Q: A loop aspartate, one of a cluster of acidic residues, stands out at this site on bacterial acyl carrier protein 2. How does the starting antibody Fv meet it?

Target: MTETEILERIRSIFQENFAIDPARVTPEAHLFEELDLDSIDAVDLAIKLQEMTGRRIKPEEFKSVRTVGDVIGAVQSLLAA

Starting design: VH: QVQLVQSGAEVKKPGASVKVSCKASGYTFTKYFIHWVRQAPGQGLEWMGRIRPRSGNTKYAPRLQDRVTMTRDTSTSTVYMELSSLRSEDTAVYYCARDGRSPESILDVWGQGTTVTVSS VL: DVVMTQSPLSLPVTLGQPASISCKSSQSLQTSTGDNYLNWFQQRPGQSPRRLIYKASIRDSGVPDRFSGSGSGTDFTLKISRVEAEDVGVYYCMQDLHSQFTFGQGTRLEIK

The predicted pose of the binder on its target:
Amino acid sequence: MTETEILERIRSIFQENFAIDPARVTPEAHLFEELDLDSIDAVDLAIKLQEMTGRRIKPEEFKSVRTVGDVIGAVQSLLAA
Amino acid sequence: QVQLVQSGAEVKKPGASVKVSCKASGYTFTKYFIHWVRQAPGQGLEWMGRIRPRSGNTKYAPRLQDRVTMTRDTSTSTVYMELSSLRSEDTAVYYCARDGRSPESILDVWGQGTTVTVSS
Amino acid sequence: DVVMTQSPLSLPVTLGQPASISCKSSQSLQTSTGDNYLNWFQQRPGQSPRRLIYKASIRDSGVPDRFSGSGSGTDFTLKISRVEAEDVGVYYCMQDLHSQFTFGQGTRLEIK
């Protein structure tokens, strides 16, 4: 998947699962500080990313994730393995 | 029939605290953020902060963050805003308003306002 | 912080005439998808604020079509095509793109 394809899939996840307008979901957007995700949302996001990639996501892989760009990078890593 | 109903007017002395309640009805309480906005007499609107009822997570305006606390009780669908170390400049009408995050739901419903008067 | 600056602060208008209110933000409110996160609120005397416009130009449900919003980036305008007596009040712009919502100072519309 290209970076653009990944971003569009993330935008759909955010709109459908968190009621976040896709226009706010940019690579620079901070998940918790700007998009107001909470710990429950983080678990739901991880589940949706596992569905998208077919790979398990370990909790420690999410500890450093702060922006949508970080999510894109995590997805790229999972798909490359 | 979506409503936010606030507690009644308060008169306080400088240095005291005030706690204003905002009871939600007619919608799923945990799905919407609650913001607090105040308006001093003859002045404009000032955003104070917001709370996410599902988690209790808060964000406060930097100017107020040392004095404001927002909490919620999901069993009563009620949000509380407490402002401590009151001064005369805190005299204002305090509003709660809901936010569903989608553009059409940002501050779409407001409470009736609670007048807080701080006088010596 | 994003500073929202309205002009004029006081706007006397003759009934039936148009009115125009400017709002400028210190930072762009436009996202990469072209959406502008600017809202307009009306506060009638003695009442809570009521949202009129969201995303700079979209009227909220039940808002008369004489109200319109336009603009992008940092410059926005609220227009009332024909002012009616019920339009008396204070109008606020507000940005909701950045984490701390901020309001303009308000524009007081009066019938002269």
């Amino acid at each position: 998947m290209t970076e653009t394809e990944i971003l569009e899939r993330i935008r759909s996840i955010f709109q459908e699962n968190f009621a976040i307008d896709p226009a706010r979901v940019t690579p620079e957007a901070h998940l918790f500080e700007e998009l107001d995700l909470d710990s429950i949302d983080a678990v739901d996001l991880a589940i949706k990313l596992q569905e998208m990639t077919g790979r398990r996501i370990k909790p420690e892989e999410f500890k450093s994730v702060r922006t949508v760009g970080d999510v894109i990078g995590a997805v790229q890593s999972l798909l490359a393995a | 029939q979506v409503q936010l109903v606030q507690s009644g007017a308060e008169v306080k002395k400088p240095g005291a605290s005030v706690k204003v309640s905002c009871k939600a009805s007619g919608y799923t309480f945990t799905k919407y953020f609650i913001h607090w906005v105040r308006q001093a007499p003859g002045q404009g609107l000032e955003w104070m902060g917001r709370i996410r009822p599902r988690s209790g997570n808060t964000k406060y305006a930097p100017r107020l963050q040392d004095r404001v606390t927002m909490t919620r009780d999901t069993s009563t669908s009620t949000v509380y805003m407490e402002l401590s170390s009151l001064r005369s400049e805190d005299t204002a009408v305090y509003y709660c308003a809901r936010d569903g995050r989608s553009p059409e739901s940002i501050l779409d419903v407001w409470g009736q306002g609670t007048t807080v008067t701080v006088s010596s | 912080d994003v500073v929202m600056t309205q002009s004029p602060l006081s706007l006397p208008v003759t009934l039936g005439q148009p009115a125009s209110i400017s709002c400028k933000s210190s930072q762009s409110l436009q996202t990469s998808t072209g959406d502008n996160y600017l809202n307009w609120f009306q506060q009638r005397p003695g009442q809570s604020p009521r949202r009129l416009i969201y995303k700079a130009s979209i009227r909220d449900s039940g808002v008369p079509d004489r109200f319109s919003g336009s603009g992008s980036g940092t410059d926005f305008t609220l227009k009332i095509s024909r002012v009616e007596a019920e339009d008396v009040g204070v109008y606020y712009c507000m940005q909701d793109l950045h984490s701390q919502f901020t309001f303009g100072q308000g524009t007081r519309l009066e019938i002269k």

A: That is D36, which pairs with H:R50 and rests against H:F33. The prefixes H: and L: mark the binder's heavy and light chains, target residues have none, and numbering is sequential along each chain. All structures and outcomes here are computed predictions, with no experiment behind them.

Q: The first step is H:R50T, replacing the arginine that forms a salt bridge with D36. What happens?

A: Predicted affinity decreases, and the start remains the current lead. The variant has no reliable pose, but a short, neutral threonine presumably cannot replace that charge pairing.

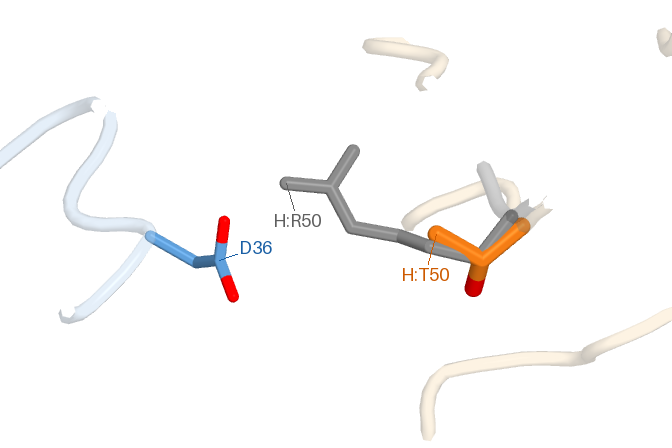
H:R50T beside target D36, with the old side chain gray, the new one orange and the target's residues blue. The close-ups each come from a single predicted structure, whose polar contacts are dashed; the text goes by what most predictions agree on, which may be fewer bonds.

Q: L:Y37 hydrogen-bonds to D21 and lies against R24. How does L:Y37L fare?

A: It comes out behind in the prediction. Its placement is uncertain, though leucine may lack the reach and flat surface that a ring offers here.

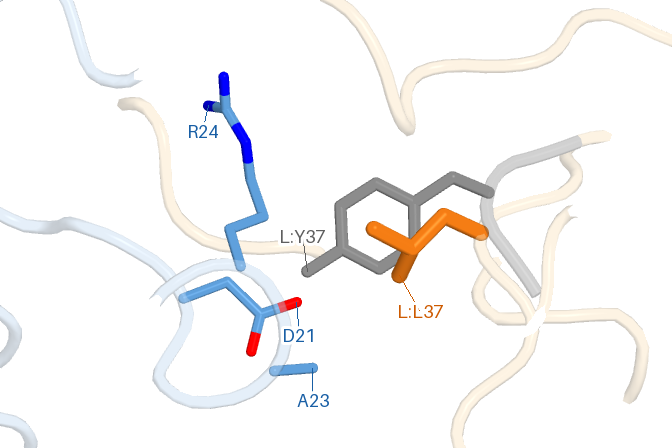
L:Y37L with target D21, A23 and R24.

Q: What about L:K55L, at the lysine that makes a salt bridge with D21?

A: That is inferior by the score. No dependable structure emerges, but leucine would leave D21 without this positive partner.

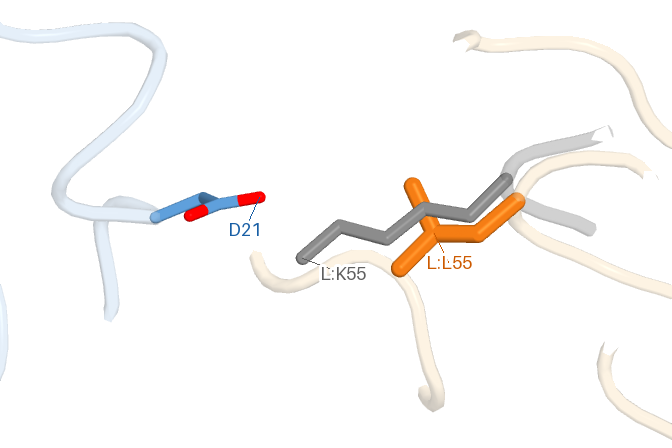
L:K55L with target D21.

Q: L:S99, in CDR-L3, only grazes E33. What does L:S99F do?

A: It decreases predicted affinity. The new contacts are unresolved; a bulky hydrophobic ring may be a poor neighbor for glutamate.

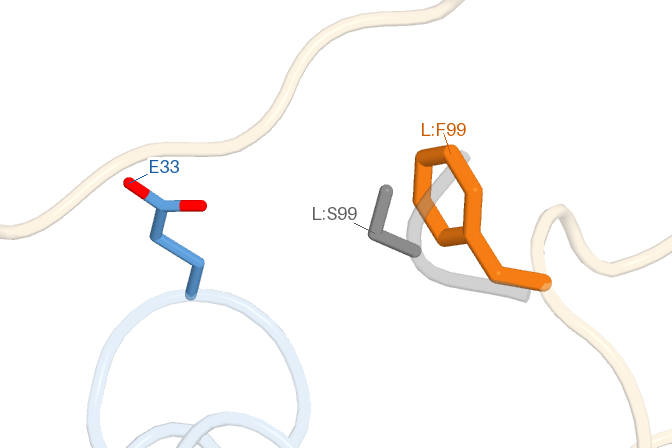
L:S99F with target E33.

Q: And H:S55R, where the CDR-H2 serine just brushes D38?

A: The variant falls behind in the prediction, with no settled pose. H:R52 and H:R54 already pair with D38 and D41, so another arginine may crowd or repel them.

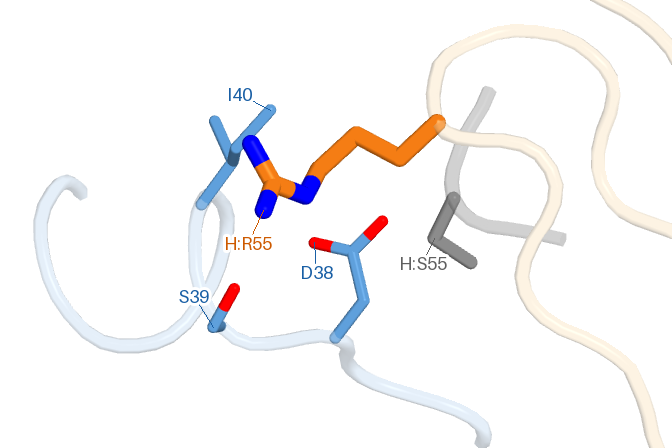
H:S55R with target D38, S39 and I40.

Q: H:R101, in CDR-H3, hydrogen-bonds to the backbone of F18, L35 and D36, lies against A19 and I20, and pairs with D41. How does H:R101Q compare?

A: By the score, it is inferior. Its geometry is unclear, but glutamine is shorter and uncharged, and probably cannot span the same backbone groups.

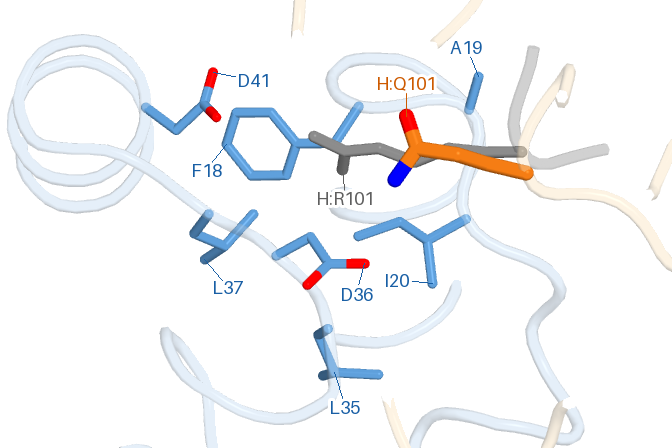
H:R101Q with target F18, A19, I20, L35, D36 and D41.

Q: L:T33, in CDR-L1, sits against A23. What follows from L:T33S?

A: A decrease in predicted affinity. Serine keeps the hydroxyl and drops the methyl, which suggests that the methyl helps packing, although no trustworthy pose confirms it.

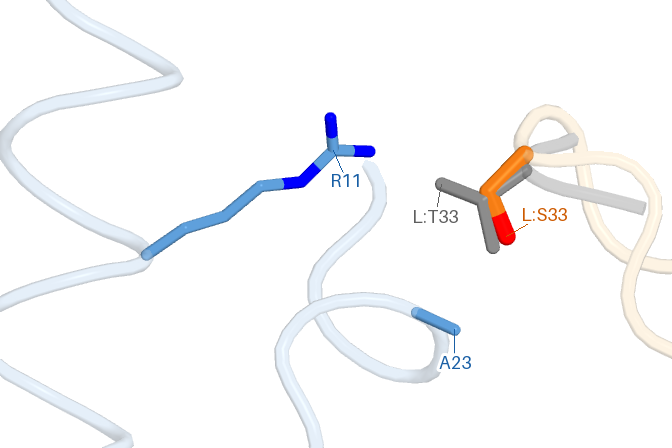
L:T33S with target R11 and A23.

Q: L:K55D reverses the charge of the lysine paired with D21. What is the result?

A: It comes out behind in the prediction and cannot be placed reliably. An attraction to D21 has probably become a repulsion between carboxylates.

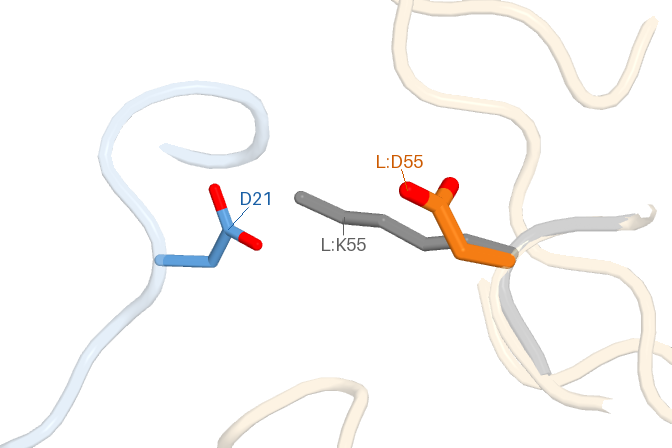
L:K55D, laid onto the earlier design's pose, with target D21.

Q: H:S102 has only marginal contact with A19. How about H:S102T?

A: Predicted affinity decreases. The pose is uncertain, and the contacts do not explain the loss.

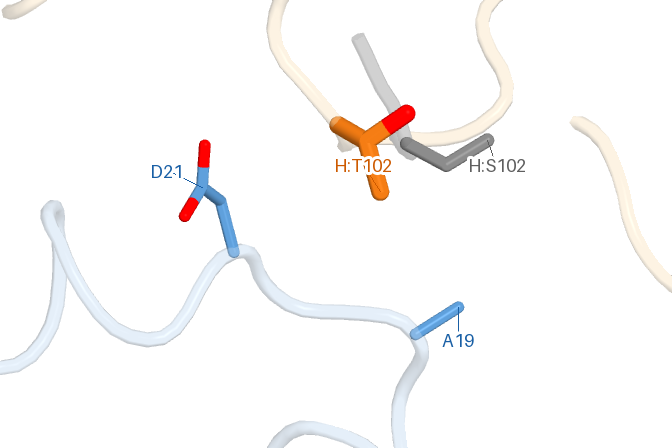
H:S102T with target A19 and D21.

Q: Back at the threonine resting on A23, what does L:T33G give?

A: A design inferior by the score, with unresolved contacts. Like serine, glycine lacks the methyl that probably serves this spot, and it may also loosen the loop.

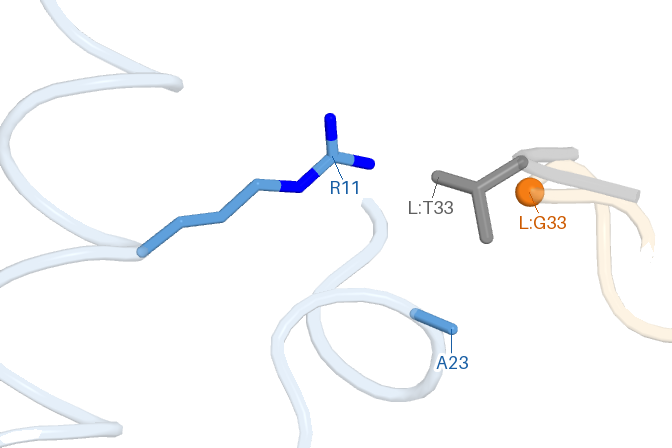
L:T33G with target R11 and A23.

Q: Nearby, L:T31 scarcely reaches A23. What happens with L:T31F?

A: The prediction puts it behind the current lead. There is no firm pose, but the ring may be too large for the space.

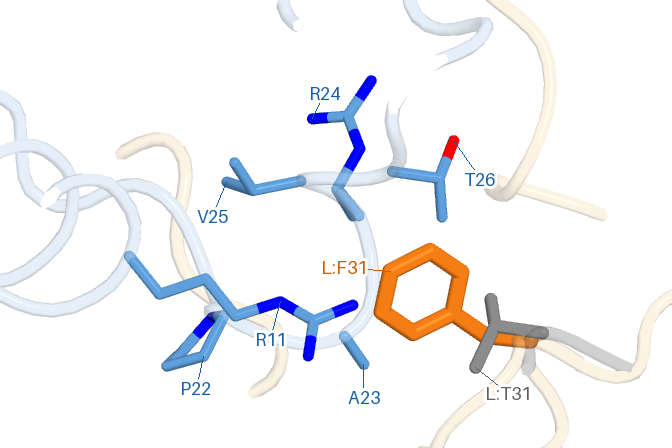
L:T31F, laid onto the earlier design's pose, with target R11 and P22 through T26.

Q: And L:T31G, at that same glancing contact with A23?

A: Predicted affinity decreases here too, again without a reliable structure. Since both a larger and a smaller residue lose, threonine's size or hydroxyl may suit this loop.

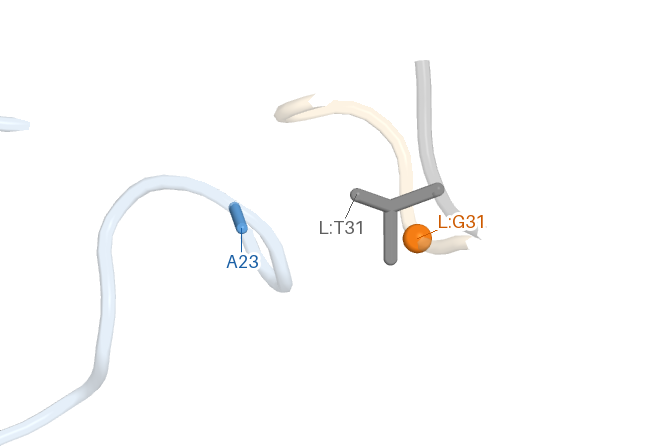
L:T31G, laid onto the earlier design's pose, with target A23.

Q: H:R101G removes the side chain that reaches the target backbone, A19, I20 and D41. How does it fare?

A: It is inferior by the score. Its position is undetermined, but glycine has nothing with which to replace those contacts, the likely cause.

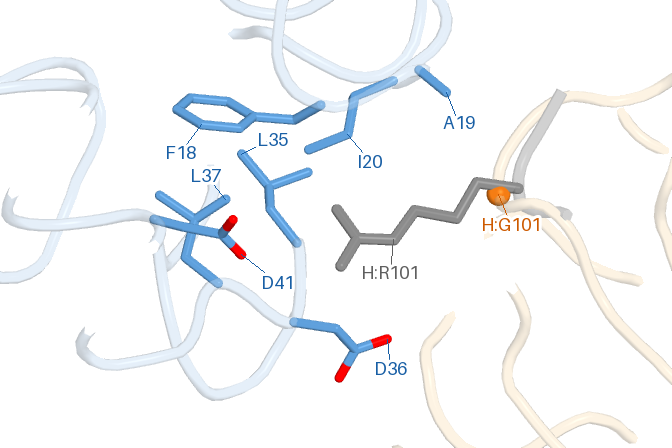
H:R101G, laid onto the earlier design's pose, with target F18, A19, I20, L35, D36 and D41.

Q: L:H98, in CDR-L3, has no consistent contact with the target. What does L:H98K do?

A: Predicted affinity increases, and this variant becomes the current lead. L:K98 lies against E34 and forms a salt bridge with it, while H:K59 loses its hydrogen bond to the E33 backbone. Lysine is longer than histidine and more reliably charged, so reaching this acid plausibly outweighs the loss.

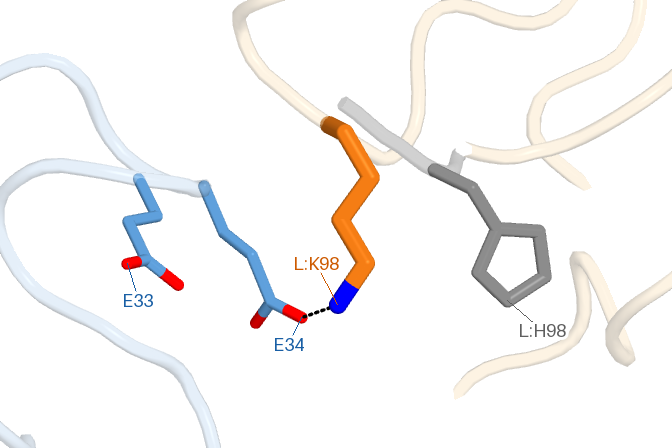
L:H98K with target E33 and E34.

Q: With L:H98K in place, what about H:I106T, at a CDR-H3 residue that makes no lasting target contact?

A: It comes out far behind in the prediction and is dropped. No pose is dependable, and target contacts offer no explanation. The isoleucine may support the loop's shape from within the antibody.

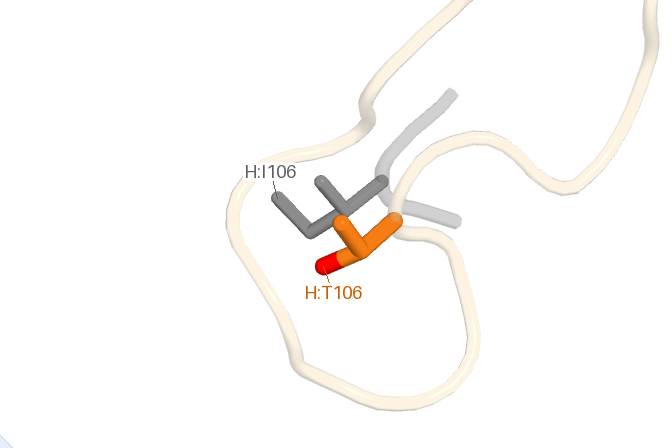
H:I106T, with no target residue close enough to be drawn.

Q: In the current lead, L:Y37 hydrogen-bonds to D21 and the R24 backbone, and leans on R24. How does L:Y37F compare?

A: It is far superior by the score and joins L:H98K in the current lead. L:F37 gives up the hydrogen bonds but packs against D21, A23 and R24. Elsewhere, H:R52 stops packing against D38, and H:S55 loses a hydrogen bond to it. Given the leucine result, the ring seems to be what matters, and removing the hydroxyl may let it settle more snugly.

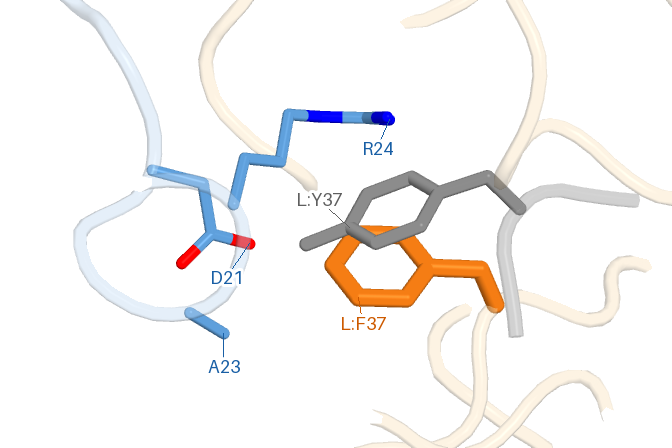
L:Y37F with target D21, A23 and R24.

Q: H:R101 now hydrogen-bonds to the backbone of F18 and L35 and contacts A19 and I20. What happens with H:R101K?

A: Predicted affinity decreases, so arginine stays. Lysine keeps the bond to F18 but loses the one to L35, along with the packing. Taken with glutamine and glycine, this suggests that the site needs more than charge: arginine's broad, flat tip can bridge separate backbone carbonyls.

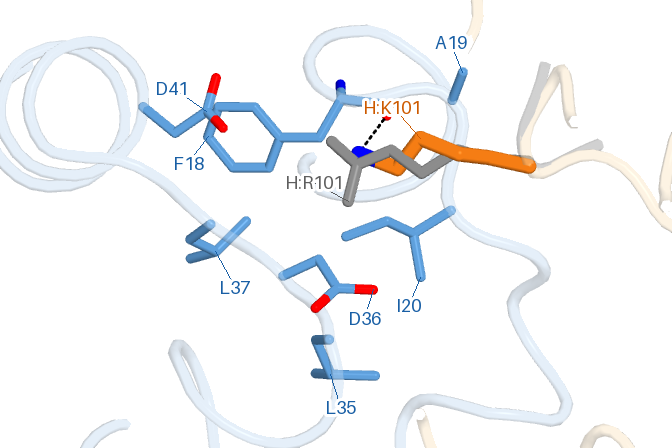
H:R101K with target F18, A19, I20, L35, D36 and D41.

Q: Which design is best overall?

A: The one carrying L:H98K and L:Y37F. It comes out far ahead of the start in the prediction, with a confidently modelled interface.

Final design: VH: QVQLVQSGAEVKKPGASVKVSCKASGYTFTKYFIHWVRQAPGQGLEWMGRIRPRSGNTKYAPRLQDRVTMTRDTSTSTVYMELSSLRSEDTAVYYCARDGRSPESILDVWGQGTTVTVSS VL: DVVMTQSPLSLPVTLGQPASISCKSSQSLQTSTGDNFLNWFQQRPGQSPRRLIYKASIRDSGVPDRFSGSGSGTDFTLKISRVEAEDVGVYYCMQDLKSQFTFGQGTRLEIK

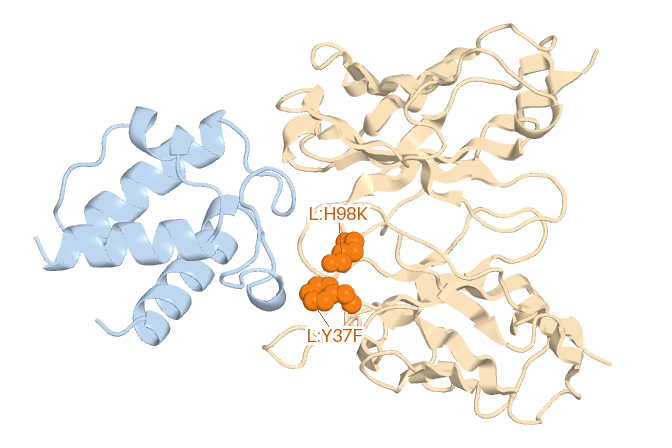
The whole final complex, with the target pale blue, the binder pale orange and the side chains from L:H98K and L:Y37F as orange spheres.

Q: What does this target want from a binder?

A: The predictions favor well-placed positive charges facing its acids: H:R50 at D36, H:R52 and H:R54 at D38 and D41, and L:K55 at D21. They favor arginine specifically at H:101, where it holds the target backbone. Lysine is preferred to histidine at L:98, although its E34 bridge is not among the final design's modelled contacts. The target's own R24 pairs with the acidic L:D96.

For packing, they favor phenylalanine at L:37 and threonines at L:31 and L:33 beside A23. H:F33 and H:P103 also pack against the target, though no edit probes them.

They disfavor removing or reversing the charges paired with D36 and D21, adding arginine at H:55, placing bulky rings at L:31 or L:99, and putting threonine in place of H:S102 or, especially, H:I106, even though that isoleucine has no steady contact with the target.